# Mutating an antibody Fv against a UBP-type domain

The starting design is a 236-residue antibody Fv that sits across strands and loops of its target, a UBP-type domain-containing protein.

Target sequence: MRECPHAAELPRPEPTPLSETCPECAADGTHPVQLRLCLLCGHVGCCDSSAGQHATKHFKDTGHPVMRTFEPGEKWRWCFVDGSIV

Starting design: VH: EVQLVQSGAEVKKPGESLKISCKGSGYTFTSYLIGWVRQMPGKGLEWMGDIVPLDNLITYSEKFKVQVTISADKSISTAYLQWSSLKASDTAMYYCARVDTGTDDEDAFYMDYWGQGTLVTVSS VL: DIVMTQTPLSLSVTPGQPASISCRSSQSLVDSDGNTLLHWYLQKPGQSPQLLIYKASDRFSGVPDRFSGSGSGTDFTLKISRVEAEDVGVYYCSQDVNVNATFGQGTKVEIK

Co-folded model of the target and the binder:
Amino acid sequence: MRECPHAAELPRPEPTPLSETCPECAADGTHPVQLRLCLLCGHVGCCDSSAGQHATKHFKDTGHPVMRTFEPGEKWRWCFVDGSIV
Amino acid sequence: EVQLVQSGAEVKKPGESLKISCKGSGYTFTSYLIGWVRQMPGKGLEWMGDIVPLDNLITYSEKFKVQVTISADKSISTAYLQWSSLKASDTAMYYCARVDTGTDDEDAFYMDYWGQGTLVTVSS
Amino acid sequence: DIVMTQTPLSLSVTPGQPASISCRSSQSLVDSDGNTLLHWYLQKPGQSPQLLIYKASDRFSGVPDRFSGSGSGTDFTLKISRVEAEDVGVYYCSQDVNVNATFGQGTKVEIK
């Protein structure tokens, strides 16, 4: 897997997901198109094709640098700080 | 059957813009990355970058980062490679490929299915 | 960037005989999880590249058993146990261990 300094410093094992779906979408009355998992704290947020873009908002609010896809059968991570798929 | 179909060959002049396309079919387009590879005449393969189509998350090769724009339109299962101002040195074959990122216990990026290529010729 | 060096650059093989292609990387291709991130592609004359082997030794779907990959760390080998006419083309190794994926220069395989 491609690695950046932020991905190299992530907790192992990865955090337990804090929810099954995006809680901000539930609060907003919107539906997530796909889900993303914050690899620092376990926040589950919706992707940028979703109305709320809550995974990106989580990065903006917390600075937590790396998320992964939270969809079955997919394996990729995104580093918001380095602008790289890792 | 997984297919990637690219737009047709282009003949352009230096300074012109160009946007070439890569349409995926036979699979769930938003579940895979799309990568772009350049092959200059008589030369080998060079990775240019890849994209997560659903989020529009893009990684560029440092060599190509300021020279091209990668984008996608998930509503028509299509990825794009774009130049704002072509140079004669951009003359090459350009391939798109589907990037498989592996399964739960496998973390690797490999290009499993390739488009037919788009020949871009920029007259000097 | 990780430099990928292939030898030989050109190879002429009698049909039915084995062929062996070497790929050496300037850095280890083993990631922090122990995966070996080395892949092999074949570009037949006039065609797009096609995946043969991923993760050093895993054969892609539909690739004949005569193709096998091996190696670890920085030294990798693609073997064709019995070369057939349809195996002609240019073979490329590639890596994706870091953000900037790179390819070897290619090895042209021809039938003698």

Every structure and effect on binding here is a computed guess, presumably a reasonable one, and none is measured. Binder residues are marked HC (heavy chain) or LC (light chain), and numbering runs sequentially along each chain.

The second HC loop covers much of the site. HC Val52 and Leu57, helped by HC Leu33 from the first loop, lie over a hydrophobic patch formed by target Trp76, Trp78 and Ile85. HC Asp50 and Asp55 make salt bridges with target Arg2 and Arg36, respectively. The third HC loop reaches target Lys75 and, together with the LC, meets the target's N-terminus.

## Design 1: HC S31I

The predicted grip of the HC S31I variant on the target loosens. The serine, in the first HC loop, rests against target Glu74 and hydrogen bonds to it. Isoleucine keeps the contact but has no hydroxyl, so the likely cost is a carboxylate deprived of its partner. The starting design remains the running best.

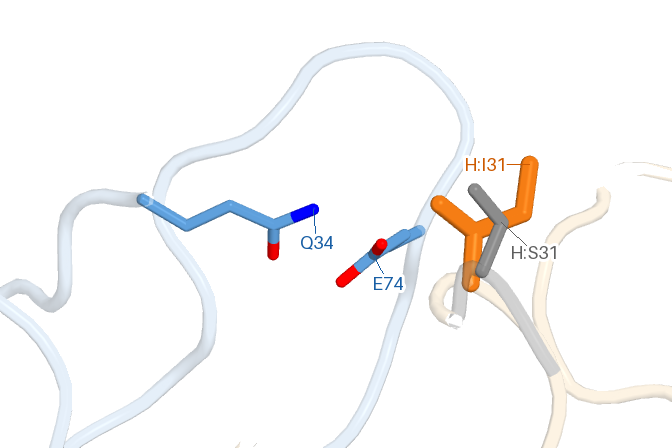
HC S31I near target Gln34 and Glu74, with the old side chain gray, the new one orange and target residues blue. Dashes in these pictures mark polar contacts in a single prediction; the discussion ignores those that don't recur across predictions.

## Design 2: HC L33I + HC T59L + LC S32F

The way I see it, HC L33I + HC T59L + LC S32F is a large loss for predicted binding. Originally, HC Leu33 touches target Trp76 and Ile85, HC Thr59 hydrogen bonds to the backbone of target Ile85, and LC Ser32 bonds to target Glu3. The variant cannot be placed reliably. Removing two bonding hydroxyls may matter, but I cannot separate the three mutations, and none is kept.

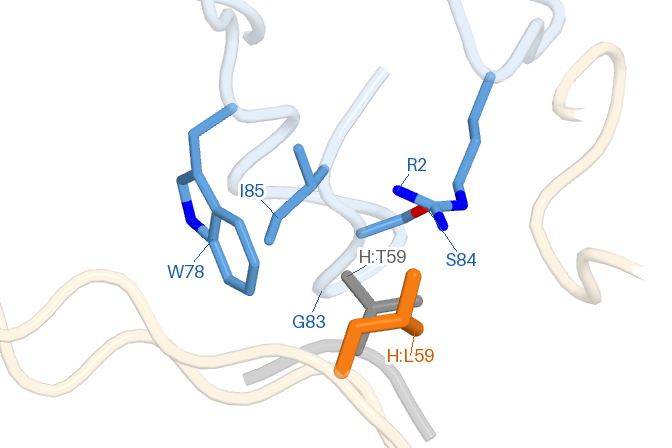
HC T59L with target Arg2, Trp78, Gly83, Ser84 and Ile85.

## Design 3: HC V52D + HC L54E + LC D58N

Should HC V52D + HC L54E + LC D58N be adopted, the target is expected to be held far more weakly. HC Val52 normally covers target Trp76 and Ile85, HC Leu54 lies against target Val33, Gln34, Cys47 and Ser49, and LC Asp58 has no lasting contact. No convincing complex emerges. Burying a charge on the hydrophobic patch is a plausible cause, though it is not tested alone. The set is dropped.

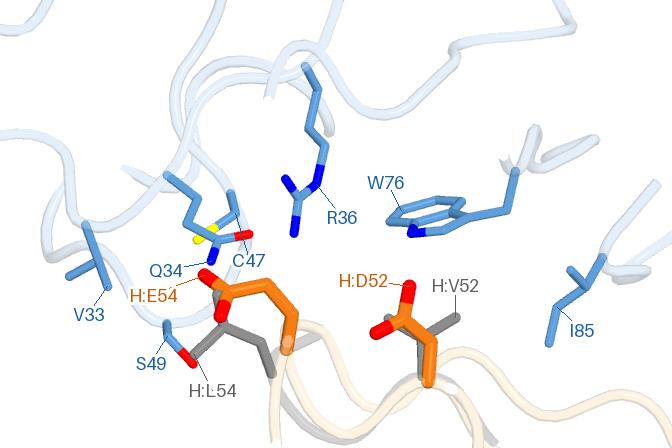
HC V52D and HC L54E laid onto the earlier pose, near target Gln34, Ser49, Trp76 and Ile85.

## Design 4: LC N98E

The modelled grip of the LC N98E variant neither tightens nor loosens appreciably. Asparagine and glutamate alike only graze target Arg2 from the third LC loop. The added charge forms no salt bridge despite the nearby arginine, and the asparagine stays.

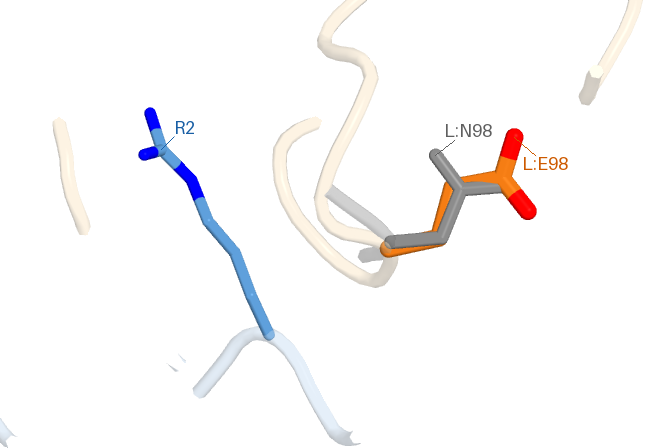
LC N98E beside target Arg2.

## Design 5: HC V52L + HC L57T + LC V97Q

I read HC V52L + HC L57T + LC V97Q as a heavy loss for predicted binding. Both HC residues originally lean on target Trp76, with HC Leu57 also covering target Trp78, while LC Val97 skims the N-terminus. The variant has no dependable placement. A longer side chain beside a shorter, more polar one could spoil the fit over the tryptophans, but the individual effects are unresolved. All three are discarded.

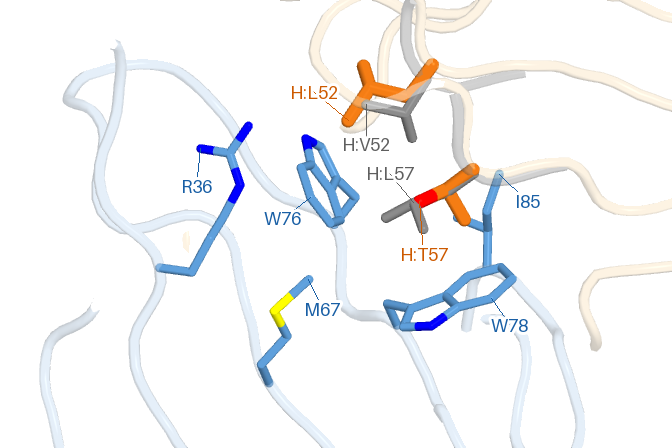
HC V52L and HC L57T laid onto the earlier pose, near target Trp76, Trp78 and Ile85.

## Design 6: LC D31Q

With LC D31Q, the target is predicted to be held about equally tightly. The aspartate, in the first LC loop, hydrogen bonds to the backbone of target Met1, whereas glutamine finds no regular partner. LC Ser32 also loses its bond to target Glu3, and HC Leu33 its contact with target Ile85. These interactions seem individually modest, and the running best is unchanged.

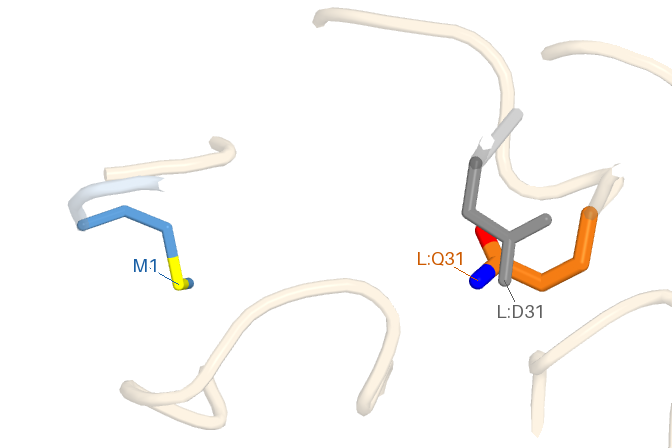
LC D31Q beside target Met1.

## Design 7: HC D55W

The computed grip of the HC D55W variant loosens sharply. The aspartate pairs with target Arg36, and with tryptophan in its place the binding arrangement becomes uncertain. A neutral indole cannot make that salt bridge, so lost charge, added bulk or both could be responsible. The mutation is rejected.

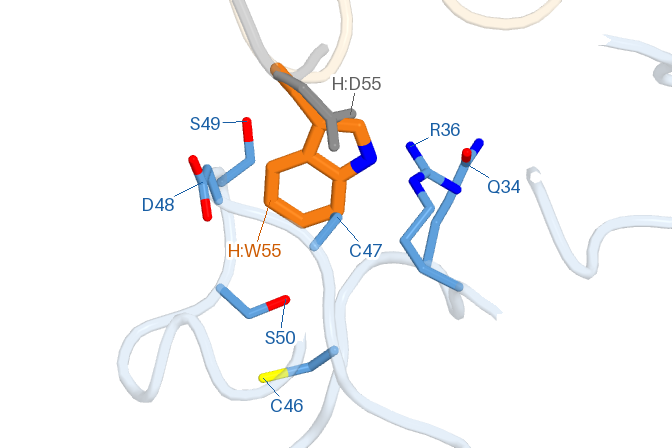
HC D55W laid onto the earlier pose, near target Arg36, Cys47, Asp48 and Ser49.

## Design 8: HC T103Q

To my eye, HC T103Q is a non-event for predicted binding. The threonine, in the third HC loop, just brushes target Lys75, and glutamine makes no persistent contact. HC Phe109 picks up target Trp76 without evident benefit. The position looks peripheral, and threonine is retained.

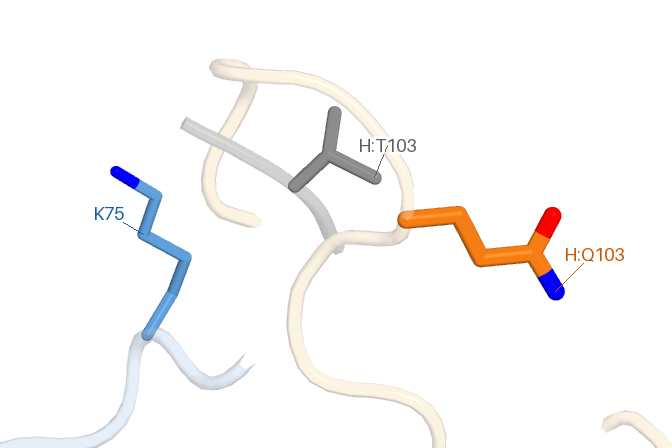
HC T103Q beside target Lys75.

## Design 9: HC G102L

Should HC G102L be adopted, the prediction is that the target will be held more weakly. Glycine hardly reaches target Gly73 and Lys75, while leucine settles against target Gly73 and Glu74. Next door, however, HC Thr101 loses both its packing and its hydrogen bond to the backbone of target Lys75. The new contact probably costs more than it returns, so glycine stays.

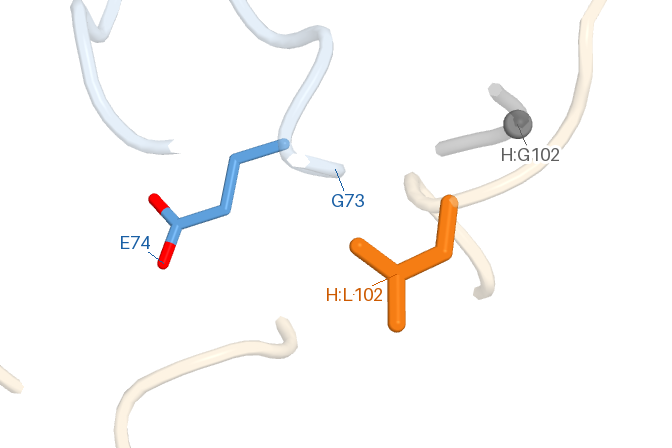
HC G102L with target Gly73 and Glu74.

## Design 10: HC D55N

The predicted grip of the HC D55N variant loosens greatly. Asparagine is nearly the size of aspartate but cannot form its salt bridge to target Arg36, and again no trustworthy complex results. Since a small neutral residue fares badly just as tryptophan does, I infer that the charge matters. The starting design is still the running best.

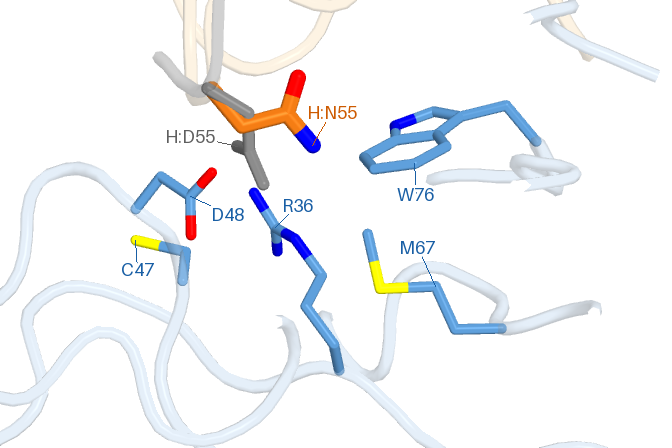
HC D55N laid onto the earlier pose, near target Arg36, Cys47 and Asp48.

## Design 11: HC D107I + LC D31W + LC D96F

As I see it, HC D107I + LC D31W + LC D96F is a major loss for modelled binding. HC Asp107 and LC Asp31 originally hydrogen bond to the backbone of target Met1, with LC Asp96 close by. In the variant the Fv shifts: HC Ile107 meets target Arg77, LC Trp31 grazes it, and LC Phe96 has no stable partner.

The salt bridge from HC Asp50 to target Arg2 breaks, HC Phe109 leaves that arginine, and HC Asp55 approaches the like charge of target Asp48. Trading three acids for hydrophobic residues apparently unsettles the wider interface, and none is carried forward.

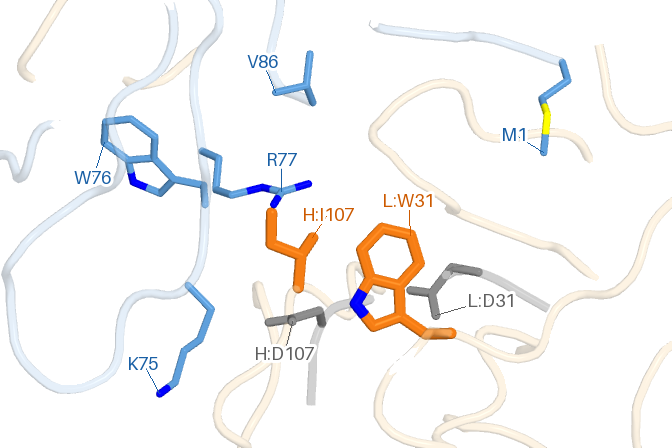
HC D107I and LC D31W with target Met1, Lys75, Trp76, Arg77 and Val86.

## Design 12: LC D31Y

With LC D31Y in place, the target is expected to be held about as tightly as before. Tyrosine gives up the bond to target Met1 and lies against target Arg2. HC Asp50 loses its salt bridge to that arginine, and HC Leu33 and Val52 lose some hydrophobic contact. The new packing may offset those losses, but the mutation is not kept.

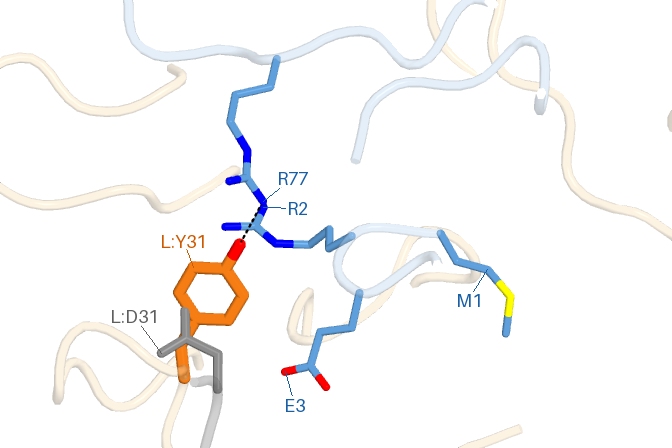
LC D31Y with target Met1, Arg2, Glu3 and Arg77.

## Design 13: HC L54E

The modelled grip of the HC L54E variant tightens. Leucine touches target Val33, Gln34, Cys47 and Ser49, bonding to the serine through its own backbone. Glutamate still lies against target Gln34 and Cys47 and now offers target Ser49 a side-chain hydrogen bond, which probably suits this fairly polar edge.

This becomes the running best. It also suggests that the loss in design 3 comes from the other mutations or from their combination.

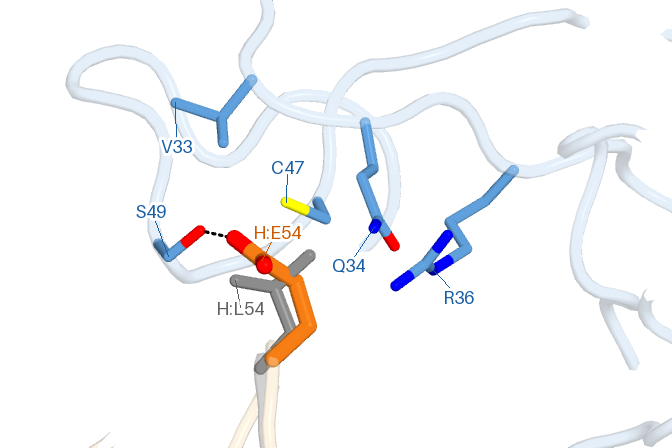
HC L54E with target Val33, Gln34, Arg36, Cys47 and Ser49.

## Design 14: LC A101L

I take LC A101L, added to HC L54E, to be a non-event for computed binding. Alanine, in the third LC loop, has no consistent contact, while the longer leucine reaches target Arg2. Extra packing against this flexible side chain seems to be worth little, and alanine stays.

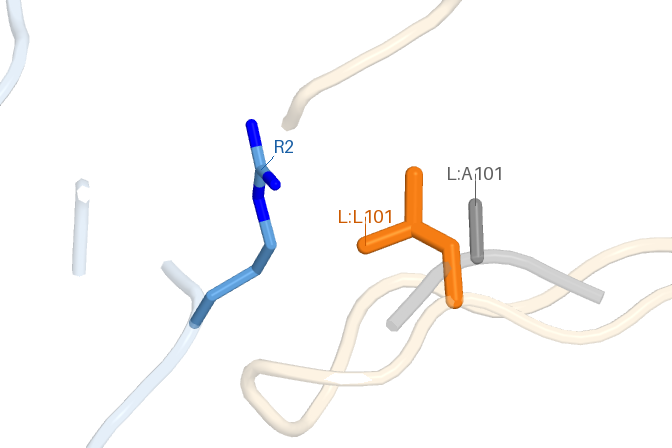
LC A101L beside target Arg2.

## Design 15: HC D55E

Should HC D55E be adopted, the target is predicted to be held more tightly. Glutamate preserves the salt bridge to target Arg36, adds packing against target Cys47 and Asp48, and hydrogen bonds to the latter's backbone. It also comes close to that aspartate's negative charge, but the reach of one extra methylene apparently outweighs the repulsion. HC D55E joins HC L54E in the running best.

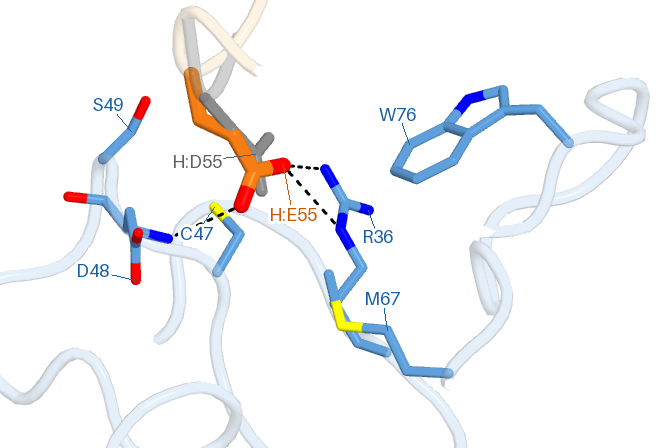
HC D55E with target Arg36, Cys47, Asp48 and Ser49.

## Design 16: LC N98Q

The predicted grip of the LC N98Q variant is essentially unchanged. Asparagine makes glancing contact with target Arg2 and Glu3, and glutamine only with the arginine. As with glutamate earlier, nothing substantial forms, so the running best stands.

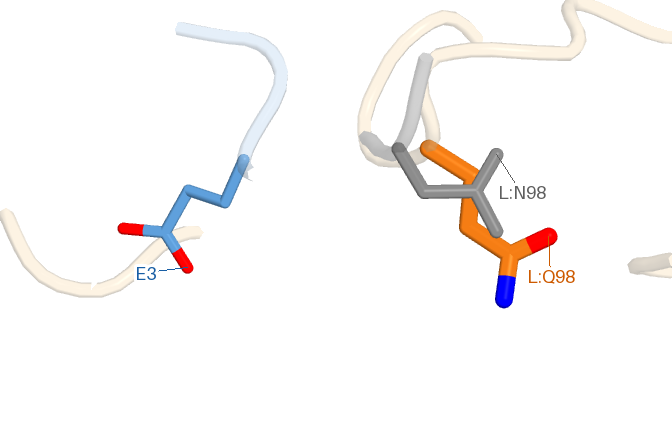
LC N98Q beside target Glu3.

## Design 17: HC D100H + LC D58N + LC D96N

The way I see it, HC D100H + LC D58N + LC D96N is a gain for predicted binding. The contacts do not explain it: HC position 100 and LC position 58 have no sustained target contact before or after, and LC position 96 goes from brushing target Met1 and Arg2 to brushing only the arginine. Removing three negative charges might ease repulsion among the binder's loops, but that is conjecture, and no single mutation can take the credit. All three are kept.

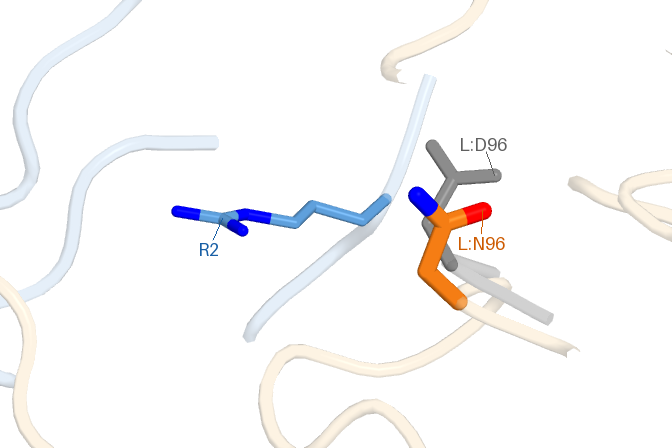
LC D96N beside target Arg2.

## The resulting Fv

The overall best is design 17, carrying HC L54E + HC D55E + HC D100H + LC D58N + LC D96N. It is predicted to bind far better than the start, and its interface is modelled with confidence.

Final design: VH: EVQLVQSGAEVKKPGESLKISCKGSGYTFTSYLIGWVRQMPGKGLEWMGDIVPEENLITYSEKFKVQVTISADKSISTAYLQWSSLKASDTAMYYCARVHTGTDDEDAFYMDYWGQGTLVTVSS VL: DIVMTQTPLSLSVTPGQPASISCRSSQSLVDSDGNTLLHWYLQKPGQSPQLLIYKASNRFSGVPDRFSGSGSGTDFTLKISRVEAEDVGVYYCSQNVNVNATFGQGTKVEIK

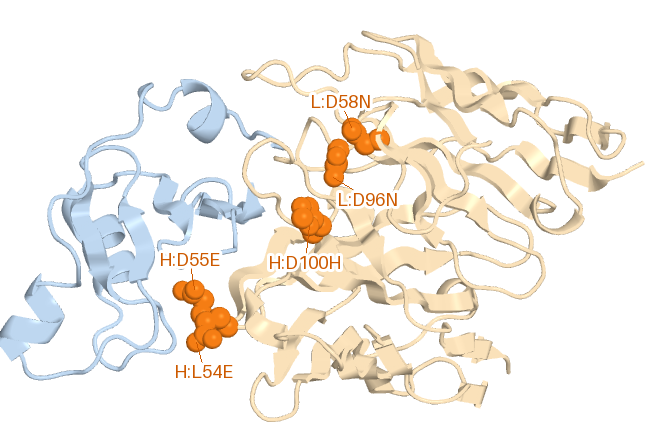
The whole final complex, with the target pale blue, the binder pale orange and side chains that differ from the start as orange spheres.

## What this target wants from a binder

The predictions favor a second HC loop that combines acidic and hydrophobic side chains. The clearest preference is for a negative charge at HC position 55, facing target Arg36: glutamate beats aspartate, while asparagine and tryptophan are very costly. At HC position 54, a glutamate bonding to target Ser49 is preferred to leucine.

Beside them, HC Leu33, Val52, Leu57 and Phe109 cover the patch around target Trp76, Trp78 and Ile85. Keeping these hydrophobic shapes looks safest, although the first three are changed only in combinations and HC Phe109 is never varied. The predictions also favor serine over isoleucine at HC position 31, and glycine over leucine at HC position 102, where it seems to let HC Thr101 bond to the backbone of target Lys75.

Near the target's N-terminus, single mutations at LC positions 31, 98 and 101 make little predicted difference. Replacing three largely noncontacting aspartates with polar residues is favored as a set. What the predictions discourage is neutralizing the partner of target Arg36, swapping several polar interface residues for hydrophobic ones at once, and adding bulk at the expense of a neighbor's hold on the target backbone.